The target is an arsenate reductase of the glutathione/glutaredoxin type from Corynebacterium, or possibly one domain of it. The binder is a 126-residue nanobody, numbered sequentially along its chain rather than by an antibody scheme. Every structure and binding outcome here is a computational prediction, not a measurement.

Target sequence: MSTIYHNPQCSTSRNALAIMRERGEEPEVIKYLDTPPSKETLAELIDAAGLTVHEAIRTREQQYKDLGLSKDTPDDELLEAMVTHPRLIQRPIVVTDKGVRIPRPMDLINEIL

Starting nanobody: EVQLLESGGGLVQAGDSLRLSCAASGRTSSIKAMGWFRQAPGKEREFVAAISSRGGRTYYADSVKGRFTISRDNAKNTVYLQMNSLKPEDTAIYYCAAAIRVVLGRPGDAEVYDYWGQGTQVTVSS

Structure prediction before any mutation:
């Protein structure tokens, strides 16, 4: 009953998946770059993680700059940008029955395992 | 385990306001969402409102949008339901519920709530 929004090219994402498996989880692995969540699902995930929408964006991505996004961009517009340009989504997003985390730092994952 | 205690019910007239409280105790750090359901005599229990524990995202049944507001006080482990512009149709037993599991996409589904209060009666006379 667990899920990871995963990027296999990201060491943090690989580490999180390994930790989940070591703890006996068999998560559904969603490659969000190929299959992005809906805007509503992403909003719920970010809320459950205890973050603002902007805190869940990879601000170093060129697409962030190209789209003119900022801290002042309304949440709905940020979410739309993230689902249409999924490289903007901070990863991994880890979901268990106990909660949702974007574990940066990785120790945050222990709160939901 | 979690215990829930509702309060604030009563008899009011149509158009009045009423505020319900639900205090949680026990293993409250495990709570992922809290909500309100109601059951009128002879009717099935229906969803009213819910709030996520961490981010505070709120959810409402269409029948109460714009009239009811759910809020929380994390320091007191308490959620509130402010009910404005009450109608006789709002007459019901109101139940507080808590989920210790993530409720993504299902906040109106009673099955995802693990703990329930005893209920508090709200009666709205015309």

The site has two parts. One is an acidic helical stretch carrying the target's E40, E44 and D47, followed by a loop through G50, L51 and T52. The other is a pair of strands, from V95 to V100, joined by a turn at D97 and K98. In the starting design, the nanobody's CDR2 gathers around the target's D47, CDR3 reaches both the helix and the turn, and CDR1 touches K98. Each candidate is built from the best design so far and compared with it.

## Candidate 1

With R54K and V102P, the binder is predicted to be much looser than the starting design. The binder's R54 originally rests on the target's A48, A49 and G50, while V102 forms a backbone hydrogen bond with D97. Proline has no amide hydrogen to donate, which could matter, but no reliable complex emerges to separate the two effects.

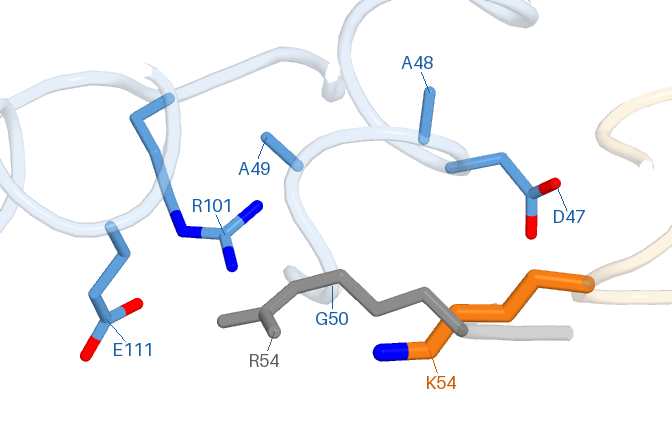
R54K near the target's A48, A49 and G50, with the old side chain gray, the new one orange and target residues blue. Throughout, dashed lines are the polar contacts of just the one model drawn; a bond that most other predictions lack is treated as absent in the text.

## Candidate 2

K32D with R101A seems to strongly disfavor complex formation. The binder's K32 lies against the target's K98 and hydrogen bonds to its backbone, whereas the binder's R101 only grazes D97. Aspartate is short and cannot ordinarily donate that bond. The pair also makes the binder more negative opposite an acidic site, and its placement becomes uncertain.

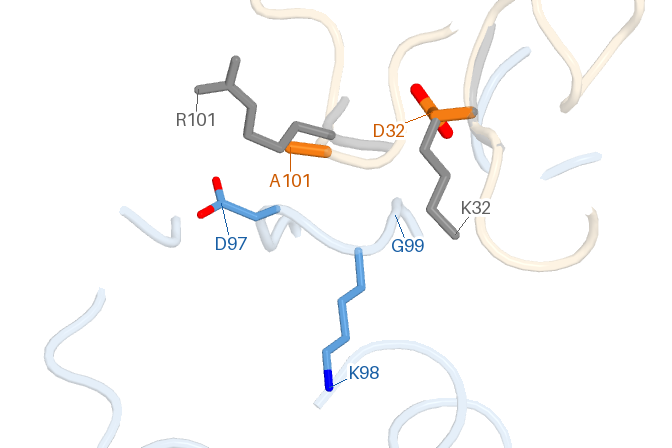
K32D and R101A, overlaid on the earlier pose, beside the target's D97, K98 and G99.

## Candidate 3

For G55Y with R101S, the predicted consequence is a large loss. The binder's G55 bonds backbone to backbone with the target's D47, and an aromatic ring might disturb that close approach. The model cannot place this variant dependably, and losing the binder's R101 could equally be responsible.

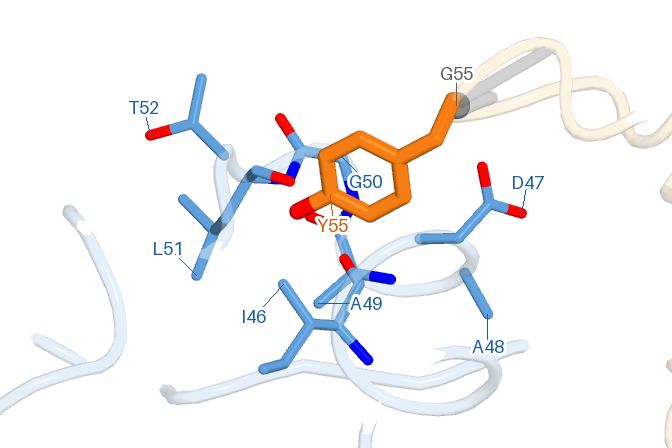
G55Y, superimposed on the earlier pose, with the target's I46 through T52.

## Candidate 4

G56Q and R101P give a binder that is likely far looser in the model. The backbone of the binder's G56 hydrogen bonds to the target's D47. Glycine permits backbone angles that glutamine finds costly, and proline restricts CDR3, so either loop might be distorted. No trustworthy arrangement is found.

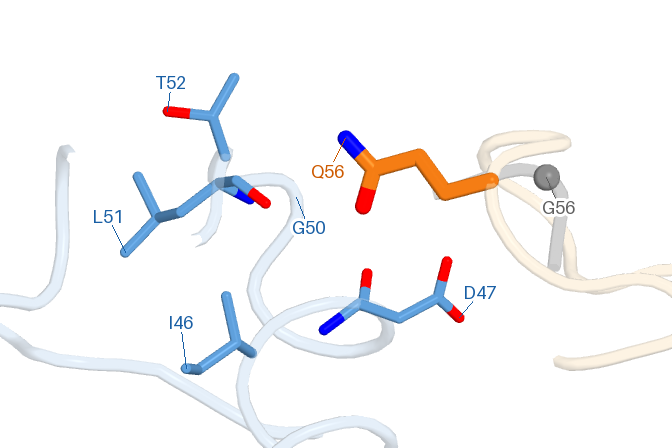
G56Q, laid onto the earlier pose, near the target's I46, D47 and T52.

## Candidate 5

Relative to the best design so far, G56A with L104F is predicted to work heavily against complex formation. The binder's L104 sits against the target's E44 and L45, where a rigid ring may fit poorly. Alternatively, even a methyl group at 56 may upset the bond to D47. The modelled complex is too uncertain to decide.

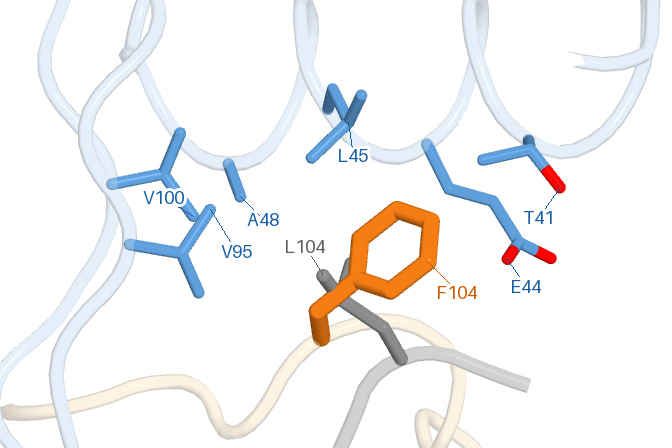
L104F with the target's T41, E44, L45 and A48.

## Candidate 6

G55R alone brings a large computed loss, with no settled binding position. A positive charge near the target's D47 looks attractive, but it replaces a glycine already bonded to that residue and comes directly after the binder's R54. Neighboring arginines may crowd or repel each other.

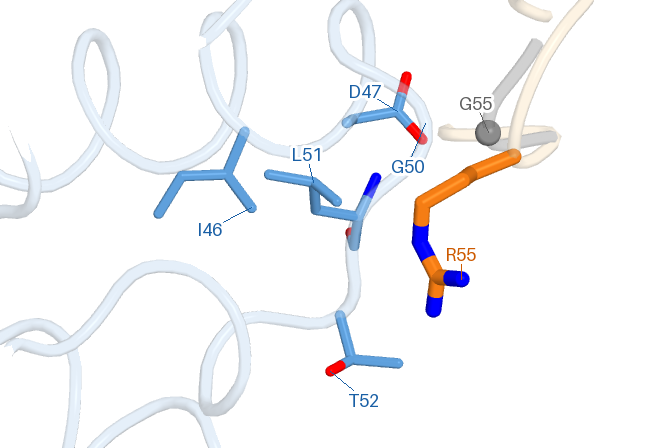
G55R near the target's D47, G50, L51 and T52.

## Candidate 7

With R54G, binding is expected to be much weaker. The mutation relieves a close approach between the binder's R54 and the target's like-charged R101. It also removes the side chain covering the target's A48 to G50, and the model no longer docks the binder convincingly. Here the contact appears to be worth more than the repulsion costs.

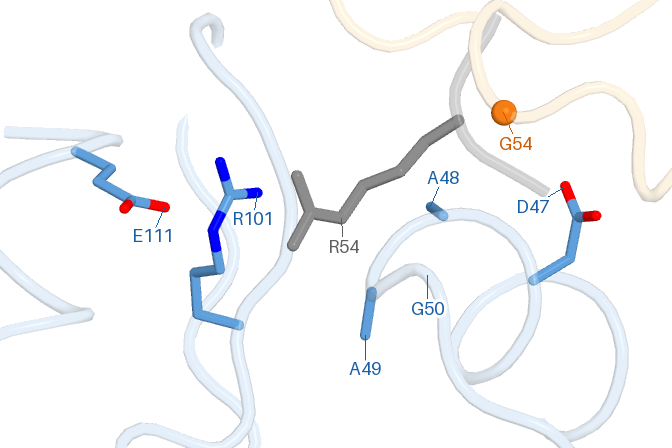
R54G, overlaid on the earlier pose, with the target's A48 to G50 and R101.

## Candidate 8

K32R with G105F seems strongly unfavorable to the modelled complex, which loses any well-defined arrangement. Arginine retains the charge of the binder's K32 but presents a broader tip to the target's K98. Phenylalanine adds bulk where the backbone of G105 bonds to the target's E44. Either could be at fault.

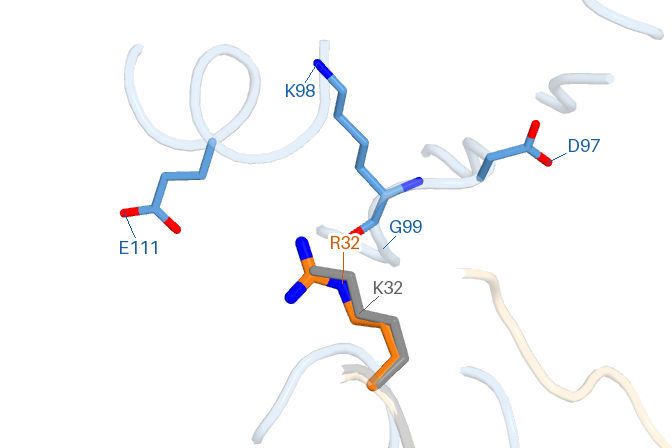
K32R, superimposed on the earlier pose, beside the target's D97, K98 and G99.

## Candidate 9

R54K, now by itself, results in a large predicted loss and no dependable docking. Lysine keeps the charge but lacks arginine's flat, hydrogen-bonding guanidinium group, so it may not reproduce R54's packing or its bond to the target's A49 backbone. This mutation is enough to account for candidate 1, leaving the effect of V102P unknown.

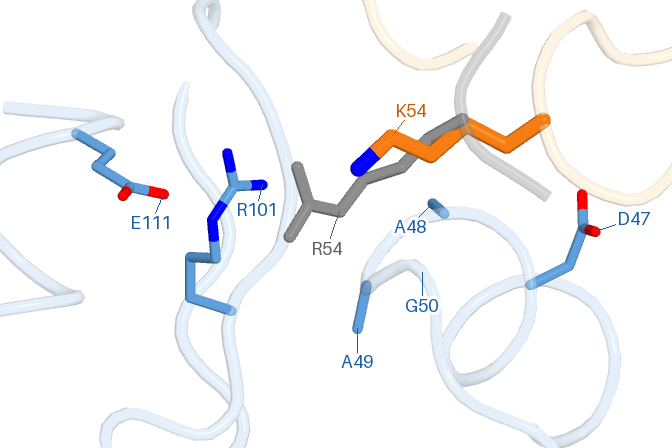
R54K with the target's D47 to G50, R101 and E111.

## Candidate 10

With R54G and G55R together, the binder is predicted to be tighter, and this becomes the best design so far. The binder's G54 only brushes the target's D47. R55 keeps the backbone-to-backbone bond with D47, adds a further bond from its backbone to that residue, and lies across G50, L51 and T52.

Each mutation fares badly alone, so the gain belongs to the pair. In effect the arginine moves one position along, plausibly keeping a grip on the target's loop while escaping the target's R101.

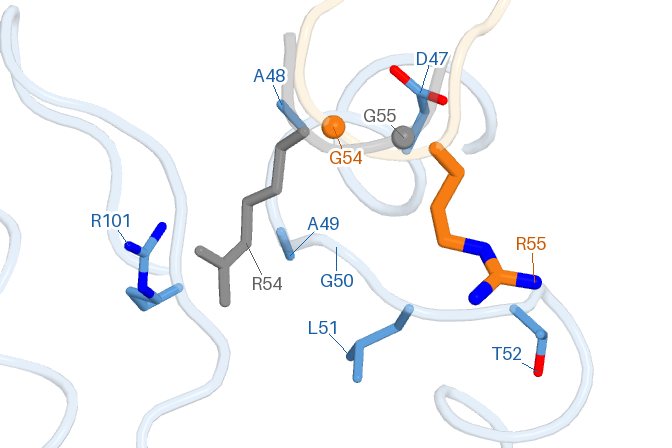
R54G and G55R with the target's D47 through T52 and R101.

## Candidate 11

Compared with this new design, S52K with R101H appears to strongly discourage complex formation, and no clear pose is predicted. The binder's small S52 hydrogen bonds to the target's D47; lysine offers a complementary charge but may be too long. The binder's R101 has little contact, yet every candidate replacing it fares badly. It is never mutated alone, so its role stays unresolved.

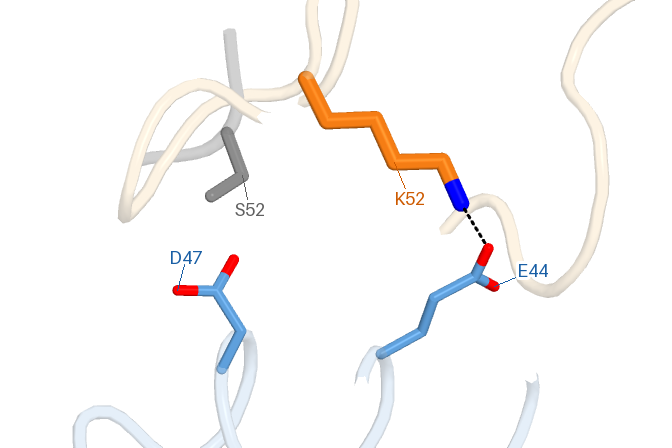
S52K beside the target's E44 and D47.

## Candidate 12

The computed consequence of G54Y with Y59Q is a large loss. The binder's G54 makes only glancing contact with the target's D47, as Y59 does with E40 and E44. Such light contacts do little to explain why the variant cannot be placed reliably; altered CDR2 shape is one possibility.

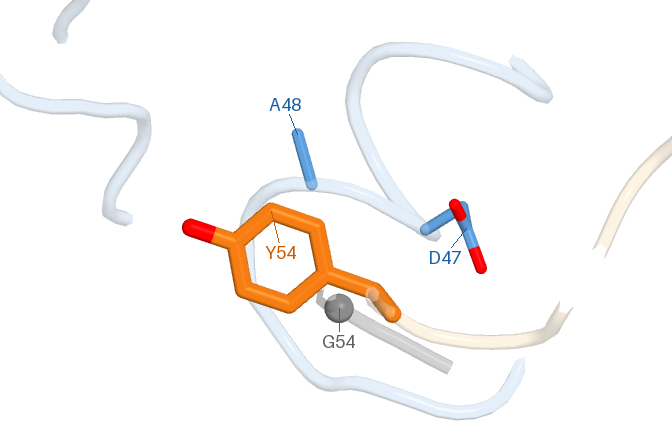
G54Y near the target's D47 and A48.

## Candidate 13

R55M and R57N yield a binder predicted to be far looser, with no convincing position on the target. In the best design so far, R55 covers the target's G50 to T52, while R57 forms a salt bridge with E40 and leans on E44 and D47. Removing both positive charges opposite an acidic helix is a plausible cause, though their shares are unknown.

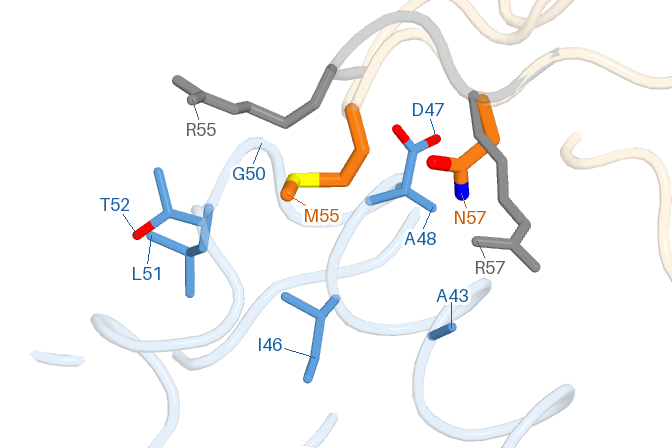
R55M and R57N, laid onto the earlier pose, with the target's A43, D47 and G50 to T52.

## Candidate 14

G54S with R57Y seems to weigh heavily against complex formation, leaving the predicted arrangement in doubt. Tyrosine could lie along the helix, but it cannot replace the salt bridge from the binder's R57 to the target's E40. Serine at 54 may also restrict the CDR2 backbone.

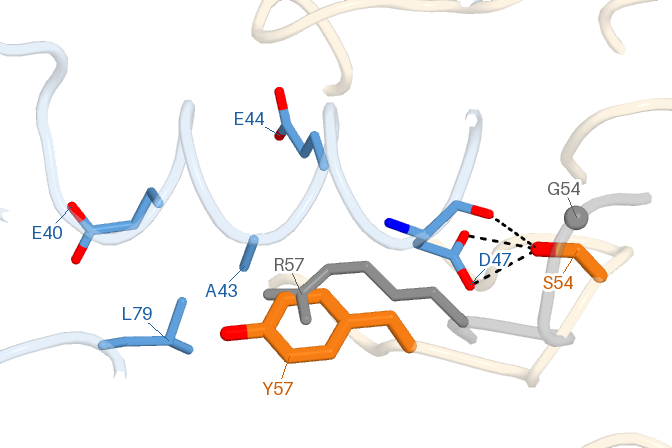
R57Y and G54S with the target's E40, A43, E44 and D47.

## Candidate 15

For G54H alone, the prediction is a large loss and an unresolved complex. The binder's G54 hardly contacts the target's D47, so there is little direct interaction to lose. Together with the tyrosine and serine variants, this suggests that once R55 is present, position 54 benefits from glycine's small size or flexibility.

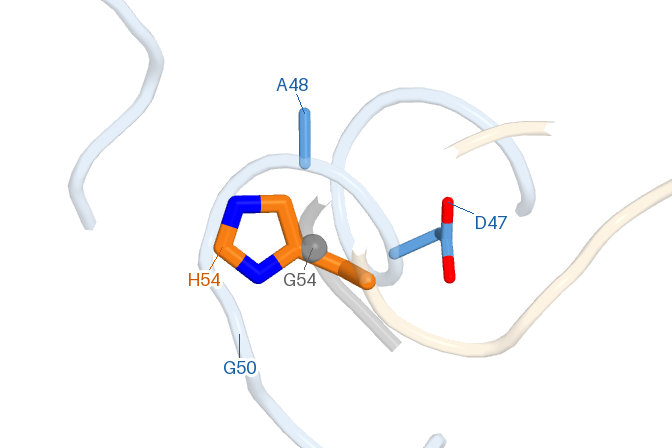
G54H near the target's D47, A48 and G50.

## Candidate 16

With K32Q and D109A, the binder is modelled as tighter, and both mutations join the best design so far. The binder's Q32 keeps the hydrogen bond to the target's K98 backbone but no longer packs against that residue. Position 109 has no consistent target contact before or after.

Glutamine may help by donating the bond without setting one lysine beside another, while D109A removes a negative charge and could influence CDR3 shape. Neither can be credited separately.

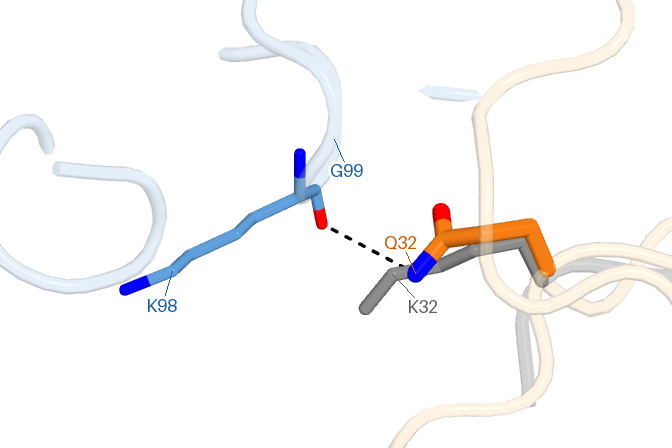
K32Q beside the target's K98 and G99.

## Candidate 17

Relative to the updated design, R55N is predicted to strongly disfavor complex formation. The binder's N55 retains the backbone bonds to the target's D47, touches G50 and gains a hydrogen bond to the L51 backbone. However, packing on L51 and T52 disappears, as does a hydrogen bond from the binder's Y59 to E44. Arginine's reach and charge apparently matter more than the new bond.

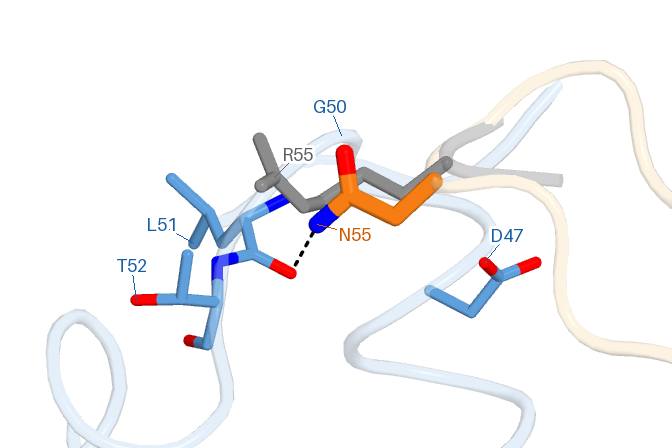
R55N with the target's D47, G50, L51 and T52.

## Candidate 18

Y59F with I100V produces a large computed loss, and no credible pose remains. In the best design so far, the binder's Y59 rests on the target's E44 and hydrogen bonds to it, while I100 just skims D97. Phenylalanine lacks the bonding hydroxyl, but shortening I100 could also unsettle CDR3.

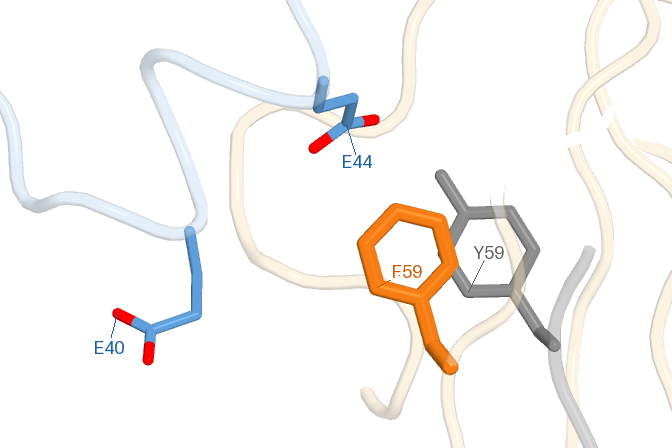
Y59F near the target's E40 and E44.

## Candidate 19

With V102F, the binder is predicted to be much tighter, and the mutation is kept. The binder's F102 preserves valine's backbone bond to the target's D97 and its contact with G99, while the ring also reaches A48, V95 and V100. It probably fills a hydrophobic patch between helix and strands that valine is too short to cover.

Elsewhere, the binder's L104 gains contact with the target's T41, and R57 shifts its packing from E44 to A43. The Y59 bond to E44 is lost, so that bond is evidently dispensable here.

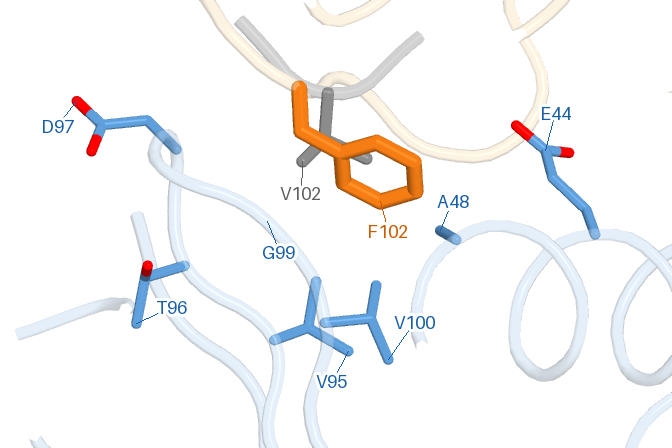
V102F with the target's A48, V95, D97, G99 and V100.

## The resulting design

The best design overall is candidate 19, carrying K32Q, R54G, G55R, V102F and D109A. Its interface is modelled with confidence, and it is predicted to bind far better than the starting nanobody.

Final sequence: EVQLLESGGGLVQAGDSLRLSCAASGRTSSIQAMGWFRQAPGKEREFVAAISSGRGRTYYADSVKGRFTISRDNAKNTVYLQMNSLKPEDTAIYYCAAAIRFVLGRPGAAEVYDYWGQGTQVTVSS

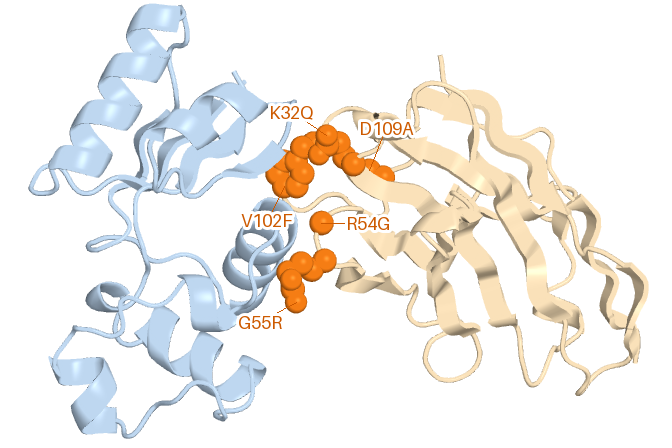
The final complex, with the target pale blue, the binder pale orange and side chains that differ from the start as orange spheres.

The predictions favor a binder that surrounds the target's D47 with hydrogen bonds, from a small polar S52 and the backbones of R55, G56 and R57. They favor long, positive side chains at 55, covering the target's G50 to T52, and at 57, pairing with E40, with glycine at 54 to accompany R55.

In CDR3, the clearest preference is an aromatic ring at 102, against the target's A48, V95 and V100, with its backbone still bonded to D97. The binder's L104 and G105 hold the helix around E44, and a neutral hydrogen-bond donor at 32 suits the target's K98 backbone, although the evidence for these comes from paired mutations.

The predictions argue against arginine at both 54 and 55 or at neither, shortening R55, and adding a side chain at 54 once R55 is in place. More tentatively, they discourage enlarging S52, G56 or G105 and giving up the binder's R57 or R101.